A tryptophan in a loop of the target, a DUF1018 domain-containing protein from Alphaproteobacteria, lies against the framework of the starting nanobody. All structures and binding effects described here are computed, not measured.

Target sequence: MGLDDDDYRCMLRDRYGVQSAKDLNPEDVRDLLAHCAKVGALSSGKGWQGRPQPSEDRKPMINKIIKLSDLLGRLGEGKTFLRYADGIAKAMFFRGEENVEIFVEHLTSSQLHKVVTALIVQCKREKVQGFIE

Starting nanobody: QVQLAESGGGLVQAGGSLRLSCAASGRTDRLGDMGWFRQAPGKERDFVAGISRDGRSTYYADSVKGRFTITRDNYKNTLYLQMDSLKPEDTAVYYCKGLYPLEENGPYIYVWGQGTLVTVSS

Structure prediction before any mutation:
């Protein structure tokens, strides 16, 4: 956690009304651990950039985008993992907005459907085998 | 639909101070957490400081903690970085970044400013 002892004790008083973590109930212990993990990620810079985790309801479309991108031979690595699909999304929804950084995991479900459709069209154009529409 | 514009960069001697500003315009009512990054020549953009939407939480990279102060003014839609005790190692292009939700309670996209150059001479 990115707090010194005085900041930590102040946070415990302000957030939970206690002087020591050992006085927390189990629900507050779980909240403290989540809070510390968030603060650590934000302080390190890792929570400010990179590909976000999609919500559970959007994961099937993200997985389909991964599969289609793989079949097209257009998977990358790390931040560029889905750069081909990211480029489609940027062209579709953020054309001309050069200062916007988008990953397909940022998109709404409606926008993801459109990206999937575009990838399927590309698969048909390139006569790719093994995809399911 | 939000634009970020940095200003306040320049040349300063080591030990000096500068104050950077980042003005947000357009659809600013939904603009969330904001931060500063910097990019030295030949390096990737590194996190410098961040601040929550309501301004209550601030975060600093270890290399600037105690020397830099991030604040925001939500009336003016402007983010600030006060840089004190500047070192030659702080020389970089400084970028403003904002998290902007595509819809209420939805995922955030990243919006960047154009950058402002800070040069710290010895």
């Amino acid at each position: 956690m990115g707090l010194d002892d005085d900041d930590y004790r102040c946070m415990l008083r302000d957030r939970y009304g206690v002087q020591s973590a050992k006085d927390l109930n189990p629900e507050d212990v779980r909240d403290l651990l989540a809070h510390c993990a968030k603060v650590g990620a934000l302080s390190s810079g890792k929570g400010w950039q990179g590909r976000p985790q999609p919500s559970e309801d959007r994961k099937p479309m993200i997985n389909k985008i991964i599969k289609l991108s793989d079949l097209l031979g257009r998977l990358g690595e790390g931040k560029t993992f889905l750069r081909y699909a990211d480029g489609i999304a940027k062209a579709m929804f953020f054309r001309g907005e050069e200062n916007v950084e988008i990953f397909v995991e940022h998109l709404t479900s409606s926008q993801l459907h459109k990206v999937v459709t575009a990838l399927i069209v590309q698969c048909k154009r390139e006569k790719v085998q093994g995809f399911i529409e | 639909q939000v634009q970020l514009a940095e200003s306040g960069g320049g040349l300063v001697q080591a030990g000096g101070s500068l104050r950077l500003s980042c003005a947000a315009s357009g659809r600013t009512d939904r603009l969330g957490d904001m931060g500063w990054f910097r990019q030295a020549p030949g390096k990737e953009r590194d996190f410098v400081a961040g601040i929550s939407r309501d301004g209550r939480s601030t975060y600093y990279a270890d290399s600037v903690k105690g020397r830099f102060t991030i604040t925001r003014d939500n009336y003016k839609n402007t983010l600030y970085l006060q840089m004190d005790s500047l070192k030659p190692e702080d020389t970089a292009v400084y970028y403003c970044k904002g998290l902007y939700p595509l819809e209420e309670n939805g995922p955030y996209i990243y919006v960047w400013g154009q950058g402002t150059l800070v040069t710290v001479s010895s």

Numbering is sequential along each chain, not an antibody scheme. The tryptophan, target W48, meets binder D33, F37 and F47, while CDR3 covers target F94, I102, F103 and H106. Each trial mutates the best design so far, called the template.

Trial 1 changes I to Y at position 51 in CDR2, and predicted binding goes down. Binder I51 only grazes target W48, and the variant has no reliable pose, so contacts cannot explain the loss. The template stays.

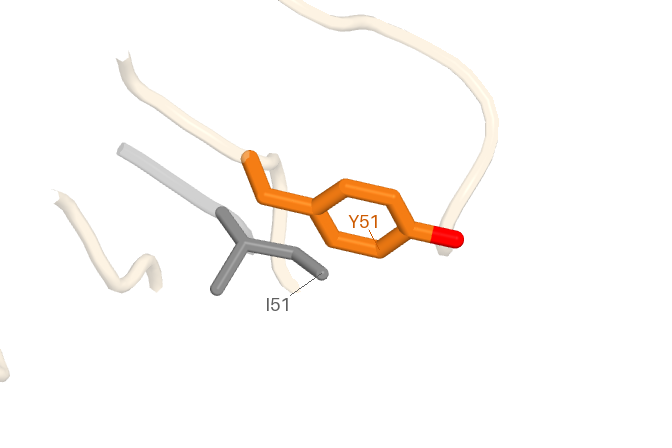
I to Y at position 51, with no target residue near enough to draw; close-ups show old side chains in gray, new ones in orange and target residues in blue. Here and below, any dashes link polar atoms that lie close in one sampled model; only those that persist from model to model count as bonds in the text.

Trial 2 changes L to W at position 102, E to S at 103 and N to D at 105, all in CDR3. This binder should bind much more avidly than the template. L102 rests on target F94, while the broader W102 also reaches E97. S103 gives up its predecessor's contact with target T108, which D105 now brushes. The pose shifts: binder P107 gains target F94 and binder K97 forms a salt bridge with target E101, though binder I109 and Y110 lose some contacts. Better coverage of F94 may help, but no mutation is isolated. All three enter the template.

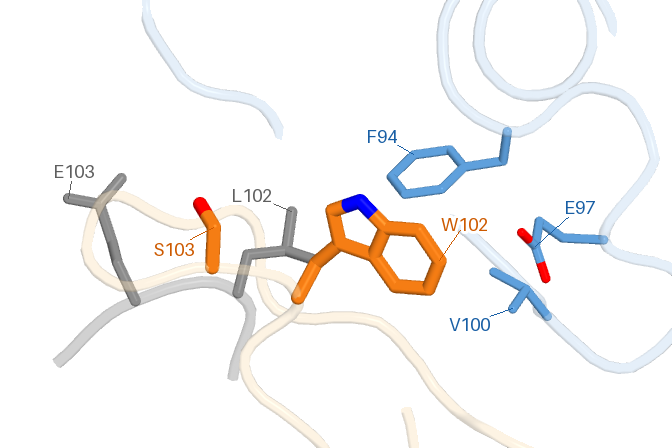
L to W at position 102 and E to S at 103, near target F94, E97 and V100.

Trial 3 changes Y to R at position 108 in CDR3, a mutation predicted to reduce affinity sharply. R108 keeps the backbone hydrogen bond to target H106 but loses the tyrosine's packing against it, and binder P107 leaves target I102. A flexible, charged chain seems a poor substitute for the ring. The template keeps Y108.

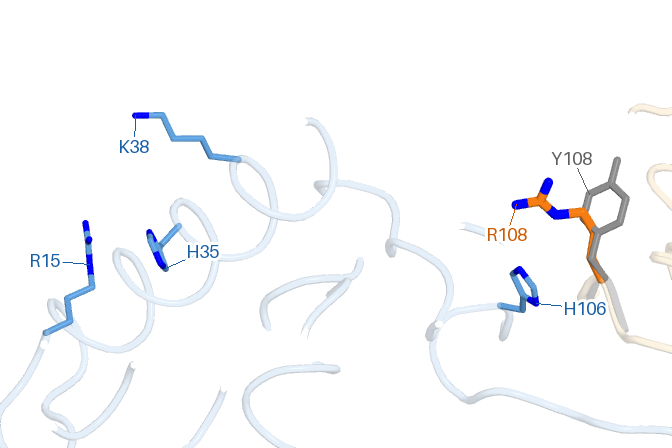
Y to R at position 108, with target R15, H35, K38 and H106.

Trial 4 introduces R to L at position 56 in CDR2 and Y to D at 108, and the computed verdict is severe impairment. Neither residue at 56 holds a steady contact. D108 retains only the backbone bond to target H106, and the pose shifts, separating binder K97 from target E101 and binder P107 from target F94. The missing ring is again a plausible cause, and neither mutation is kept.

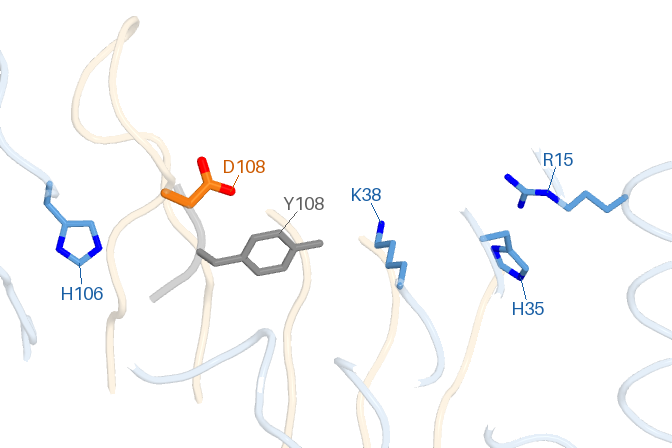
Y to D at position 108, with target R15, H35, K38 and H106.

Trial 5 combines I to Y at position 51 with D to S at 54, both in CDR2, and the model expects improved binding. Y51 still only skims target W48. Where D54 has no steady partner, S54 packs against target D7 and hydrogen-bonds to it. Replacing a carboxylate with a hydroxyl plausibly suits this acidic neighbor, although serine is never tested alone. Both mutations join the template.

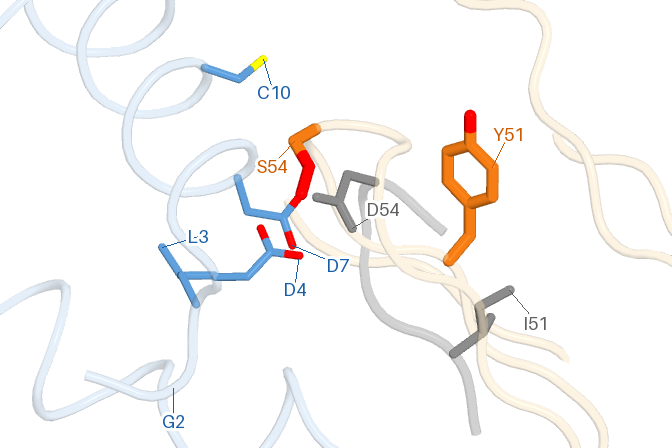
D to S at position 54 and I to Y at 51, with target L3, D4, D7 and C10.

Trial 6 changes G to E at position 35 in CDR1, S to R at 54 and Y to T at 59 in CDR2. The prediction is a major setback. In the template, binder G35 lies just beside target W48, S54 bonds to D7, and Y59 packs against S43 and W48 while bonding to the S43 backbone. No dependable pose emerges, leaving the cause unresolved and the template unchanged.

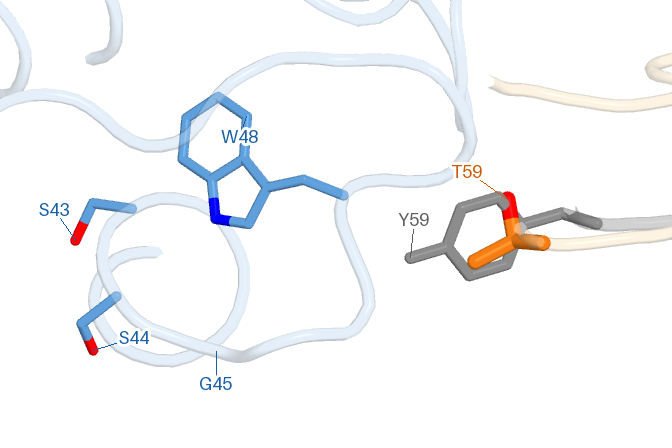
Y to T at position 59, with target S43, S44, G45 and W48.

Trial 7 changes P to K at position 107, Y to Q at 108 and I to P at 109, and predicted binding falls steeply. The template's P107 and I109 together cover target F94, V100, I102 and Q111, while Y108 packs on H106 and now also bonds to R15 and H35. The variant cannot be placed with confidence, perhaps because it loses nonpolar surface and moves a backbone-restricting proline. It is dropped.

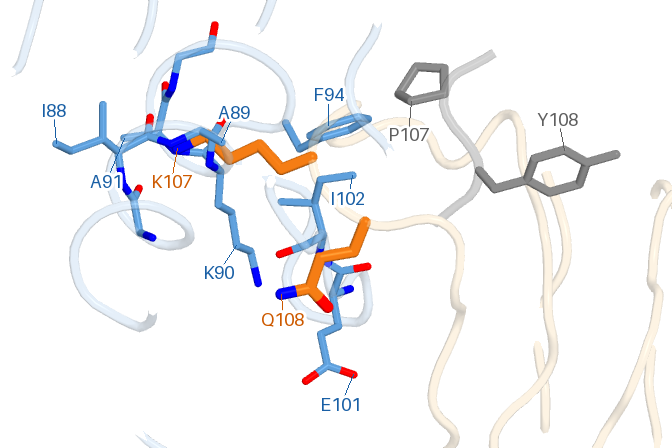
Y to Q at position 108 and P to K at 107, overlaid on the template's pose near target F94, E101 and I102.

Trial 8 changes Y to H at position 59, L to Q at 99 in CDR3 and D to S at 105. This binder should bind far less avidly than the template. H59 keeps target W48 but loses S43, and polar Q99 abandons the leucine's contact with target L42. Position 105 still barely reaches target T108. Binder P107 and Y108 also lose packing, so the damage may be spread across the interface. The template stands.

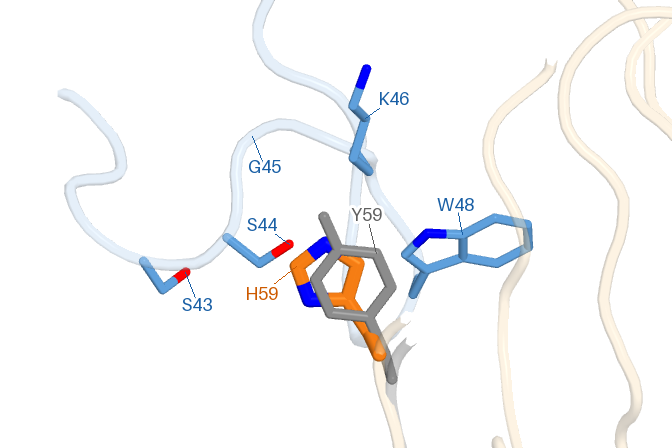
Y to H at position 59, with target S43, G45, K46 and W48.

Trial 9 pairs Y to V at position 108 with V to Y at 111 in CDR3, a strongly affinity-reducing change in the model. V108 touches target K38 and H106 but makes none of the tyrosine's hydrogen bonds. Y111 adds packing on target N99 and V100, yet binder W102 loses F94 and E97, and binder E44 loses its salt bridge to target R83. The gains apparently fail to cover the losses, and neither mutation is retained.

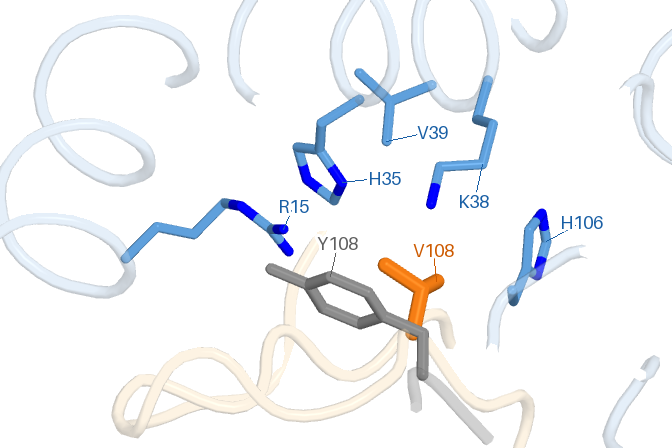
Y to V at position 108, with target R15, H35, K38, V39 and H106.

Trial 10 introduces W to Y at position 102 and Y to E at 108, and the predicted result is heavy impairment. Y102 keeps target F94 and bonds to Q111 but no longer reaches E97. E108 preserves only the backbone bond to target H106. The pose shifts, rearranging framework contacts with target K79 and R83. Because replacing Y108 is costly even alone, this says little about Y102. The template remains.

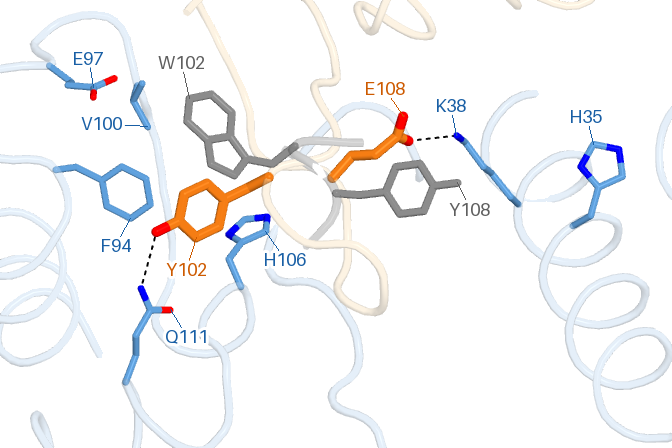
Y to E at position 108 and W to Y at 102, with target H35, F94, E97, H106 and Q111.

Trial 11 changes S to T at position 54 and Y to R at 59, and the model expects essentially unaltered binding. T54 keeps the hydroxyl interaction with target D7, adds a backbone bond to it and touches C10. R59 loses target S43 but lies along G45 and W48. The effects may offset each other, or both may be small. Neither mutation is adopted.

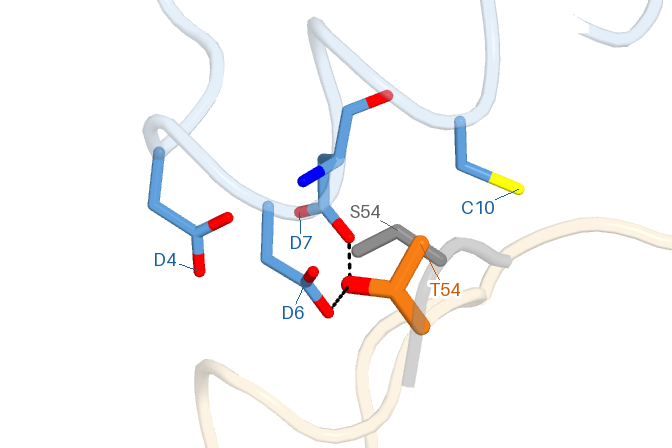
S to T at position 54, with target D4, D6, D7 and C10.

Trial 12 changes Y to H at position 59, I to Q at 109 and Y to Q at 110 in CDR3, amounting to a large predicted setback. The template's Y110 packs against target L42, F103 and H106 and pairs backbones with E101. The variant adopts another pose, with Q109 grazing target Q49 and F81, Q110 against L75 and F81, and H59 against V128. Glutamines probably suit the original, largely nonpolar patch poorly. The template is retained.

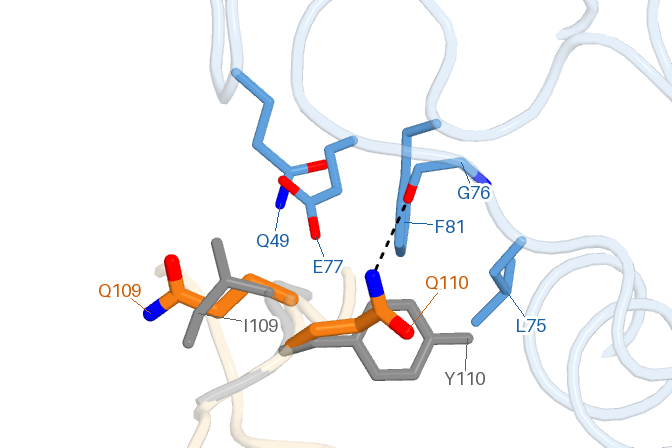
Y to Q at position 110 and I to Q at 109, with target Q49, L75, G76 and F81.

Trial 13 changes Y to F at position 59 and Y to D at 110, and computed binding drops sharply. F59 lacks the hydroxyl that can bond to the target S43 backbone, and D110 replaces a ring with a negative charge near target F103 and E101. Either could matter, but there is no trustworthy pose to inspect. Both are discarded.

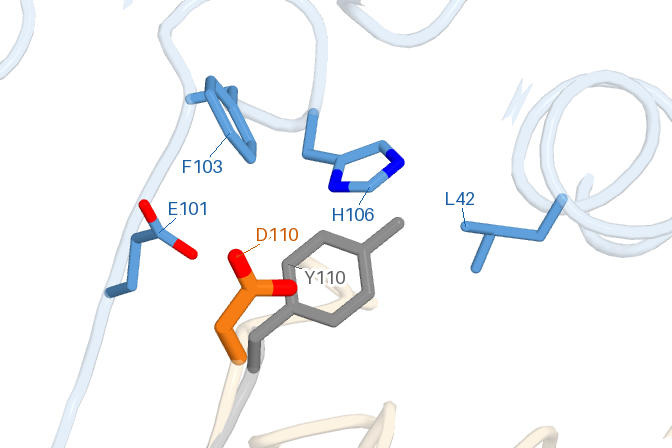
Y to D at position 110, overlaid on the template's pose near target L42, E101, F103 and H106.

Trial 14 changes I to V at position 109, and this binder should bind more avidly than the template. V109 keeps target F94 and V100 while letting go of I102. The contacts alone do not explain the gain, though a smaller branched side chain may fit more comfortably. V109 enters the template.

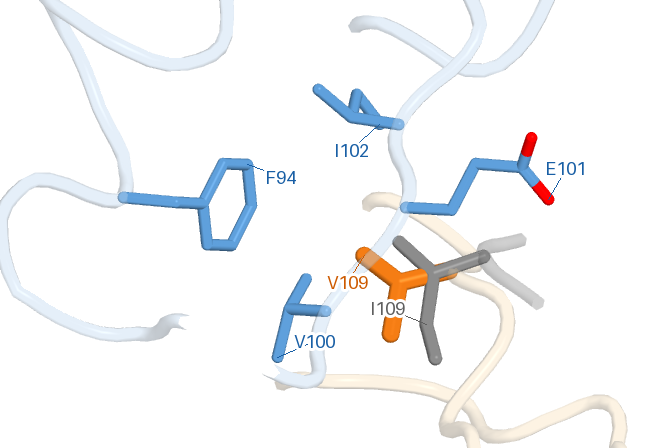
I to V at position 109, with target F94, V100, E101 and I102.

Trial 15 changes P to L at position 107, which is predicted to reduce affinity greatly. The leucine keeps target F94 but trades I102 and Q111 for the target's H106 and L107. The pose shifts, and binder Y108 stops packing on H106, despite new contacts from binder K97 and Y110. Proline may hold CDR3 in a shape that seats its neighbors. The template keeps it.

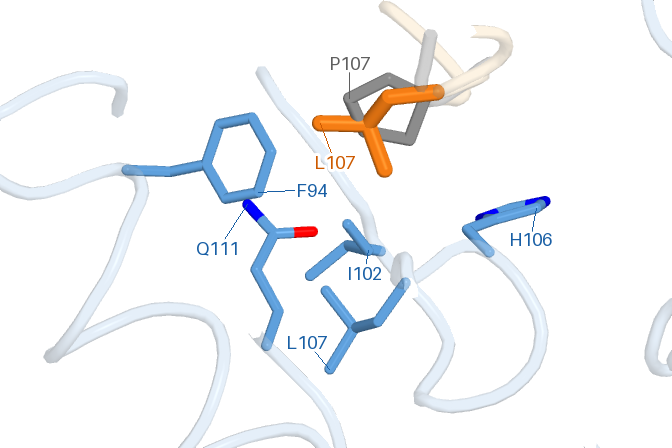
P to L at position 107, with target F94, I102, H106, L107 and Q111.

The best design comes from trial 14. It carries Y51, S54, W102, S103, D105 and V109, has a confidently modelled interface, and is predicted to bind far better than the starting nanobody.

Final nanobody: QVQLAESGGGLVQAGGSLRLSCAASGRTDRLGDMGWFRQAPGKERDFVAGYSRSGRSTYYADSVKGRFTITRDNYKNTLYLQMDSLKPEDTAVYYCKGLYPWSEDGPYVYVWGQGTLVTVSS

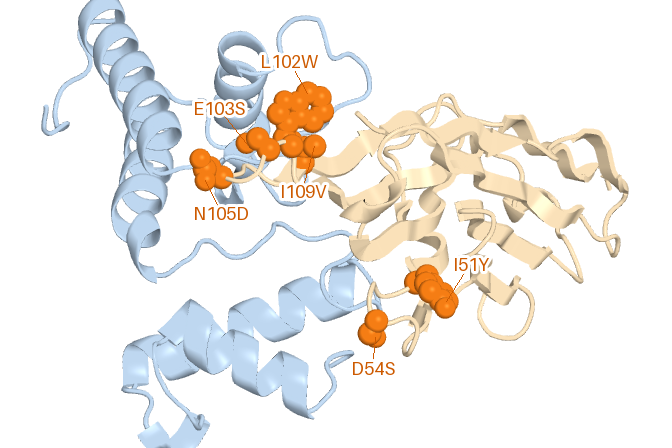
The final complex, with the target in pale blue, the binder in pale orange and side chains that differ from the start as orange spheres.

Against this target, the predictions favor nonpolar coverage of F94 and its neighbors V100 and I102, supplied by a broad ring at binder position 102, proline at 107 and a compact valine at 109. They favor tyrosines at binder 108 and 110 against target H106 and F103, with backbone bonds from binder Y108, Y110 and W112 to target H106, E101 and N99, respectively.

Target W48 is met by the binder's aromatic F37, F47 and Y59, although R59 is tolerated alongside T54. Binder E44 and D46 pair with target R83 and K79, but these salt bridges are not tested directly. A small hydroxyl residue at binder 54 appears compatible with target D7, though that contact is not a steady part of the final interface.

The predictions argue most clearly against replacing binder P107 or Y108. With less certainty, since those mutations come in groups, they also disfavor polar or charged substitutes at 109 and 110.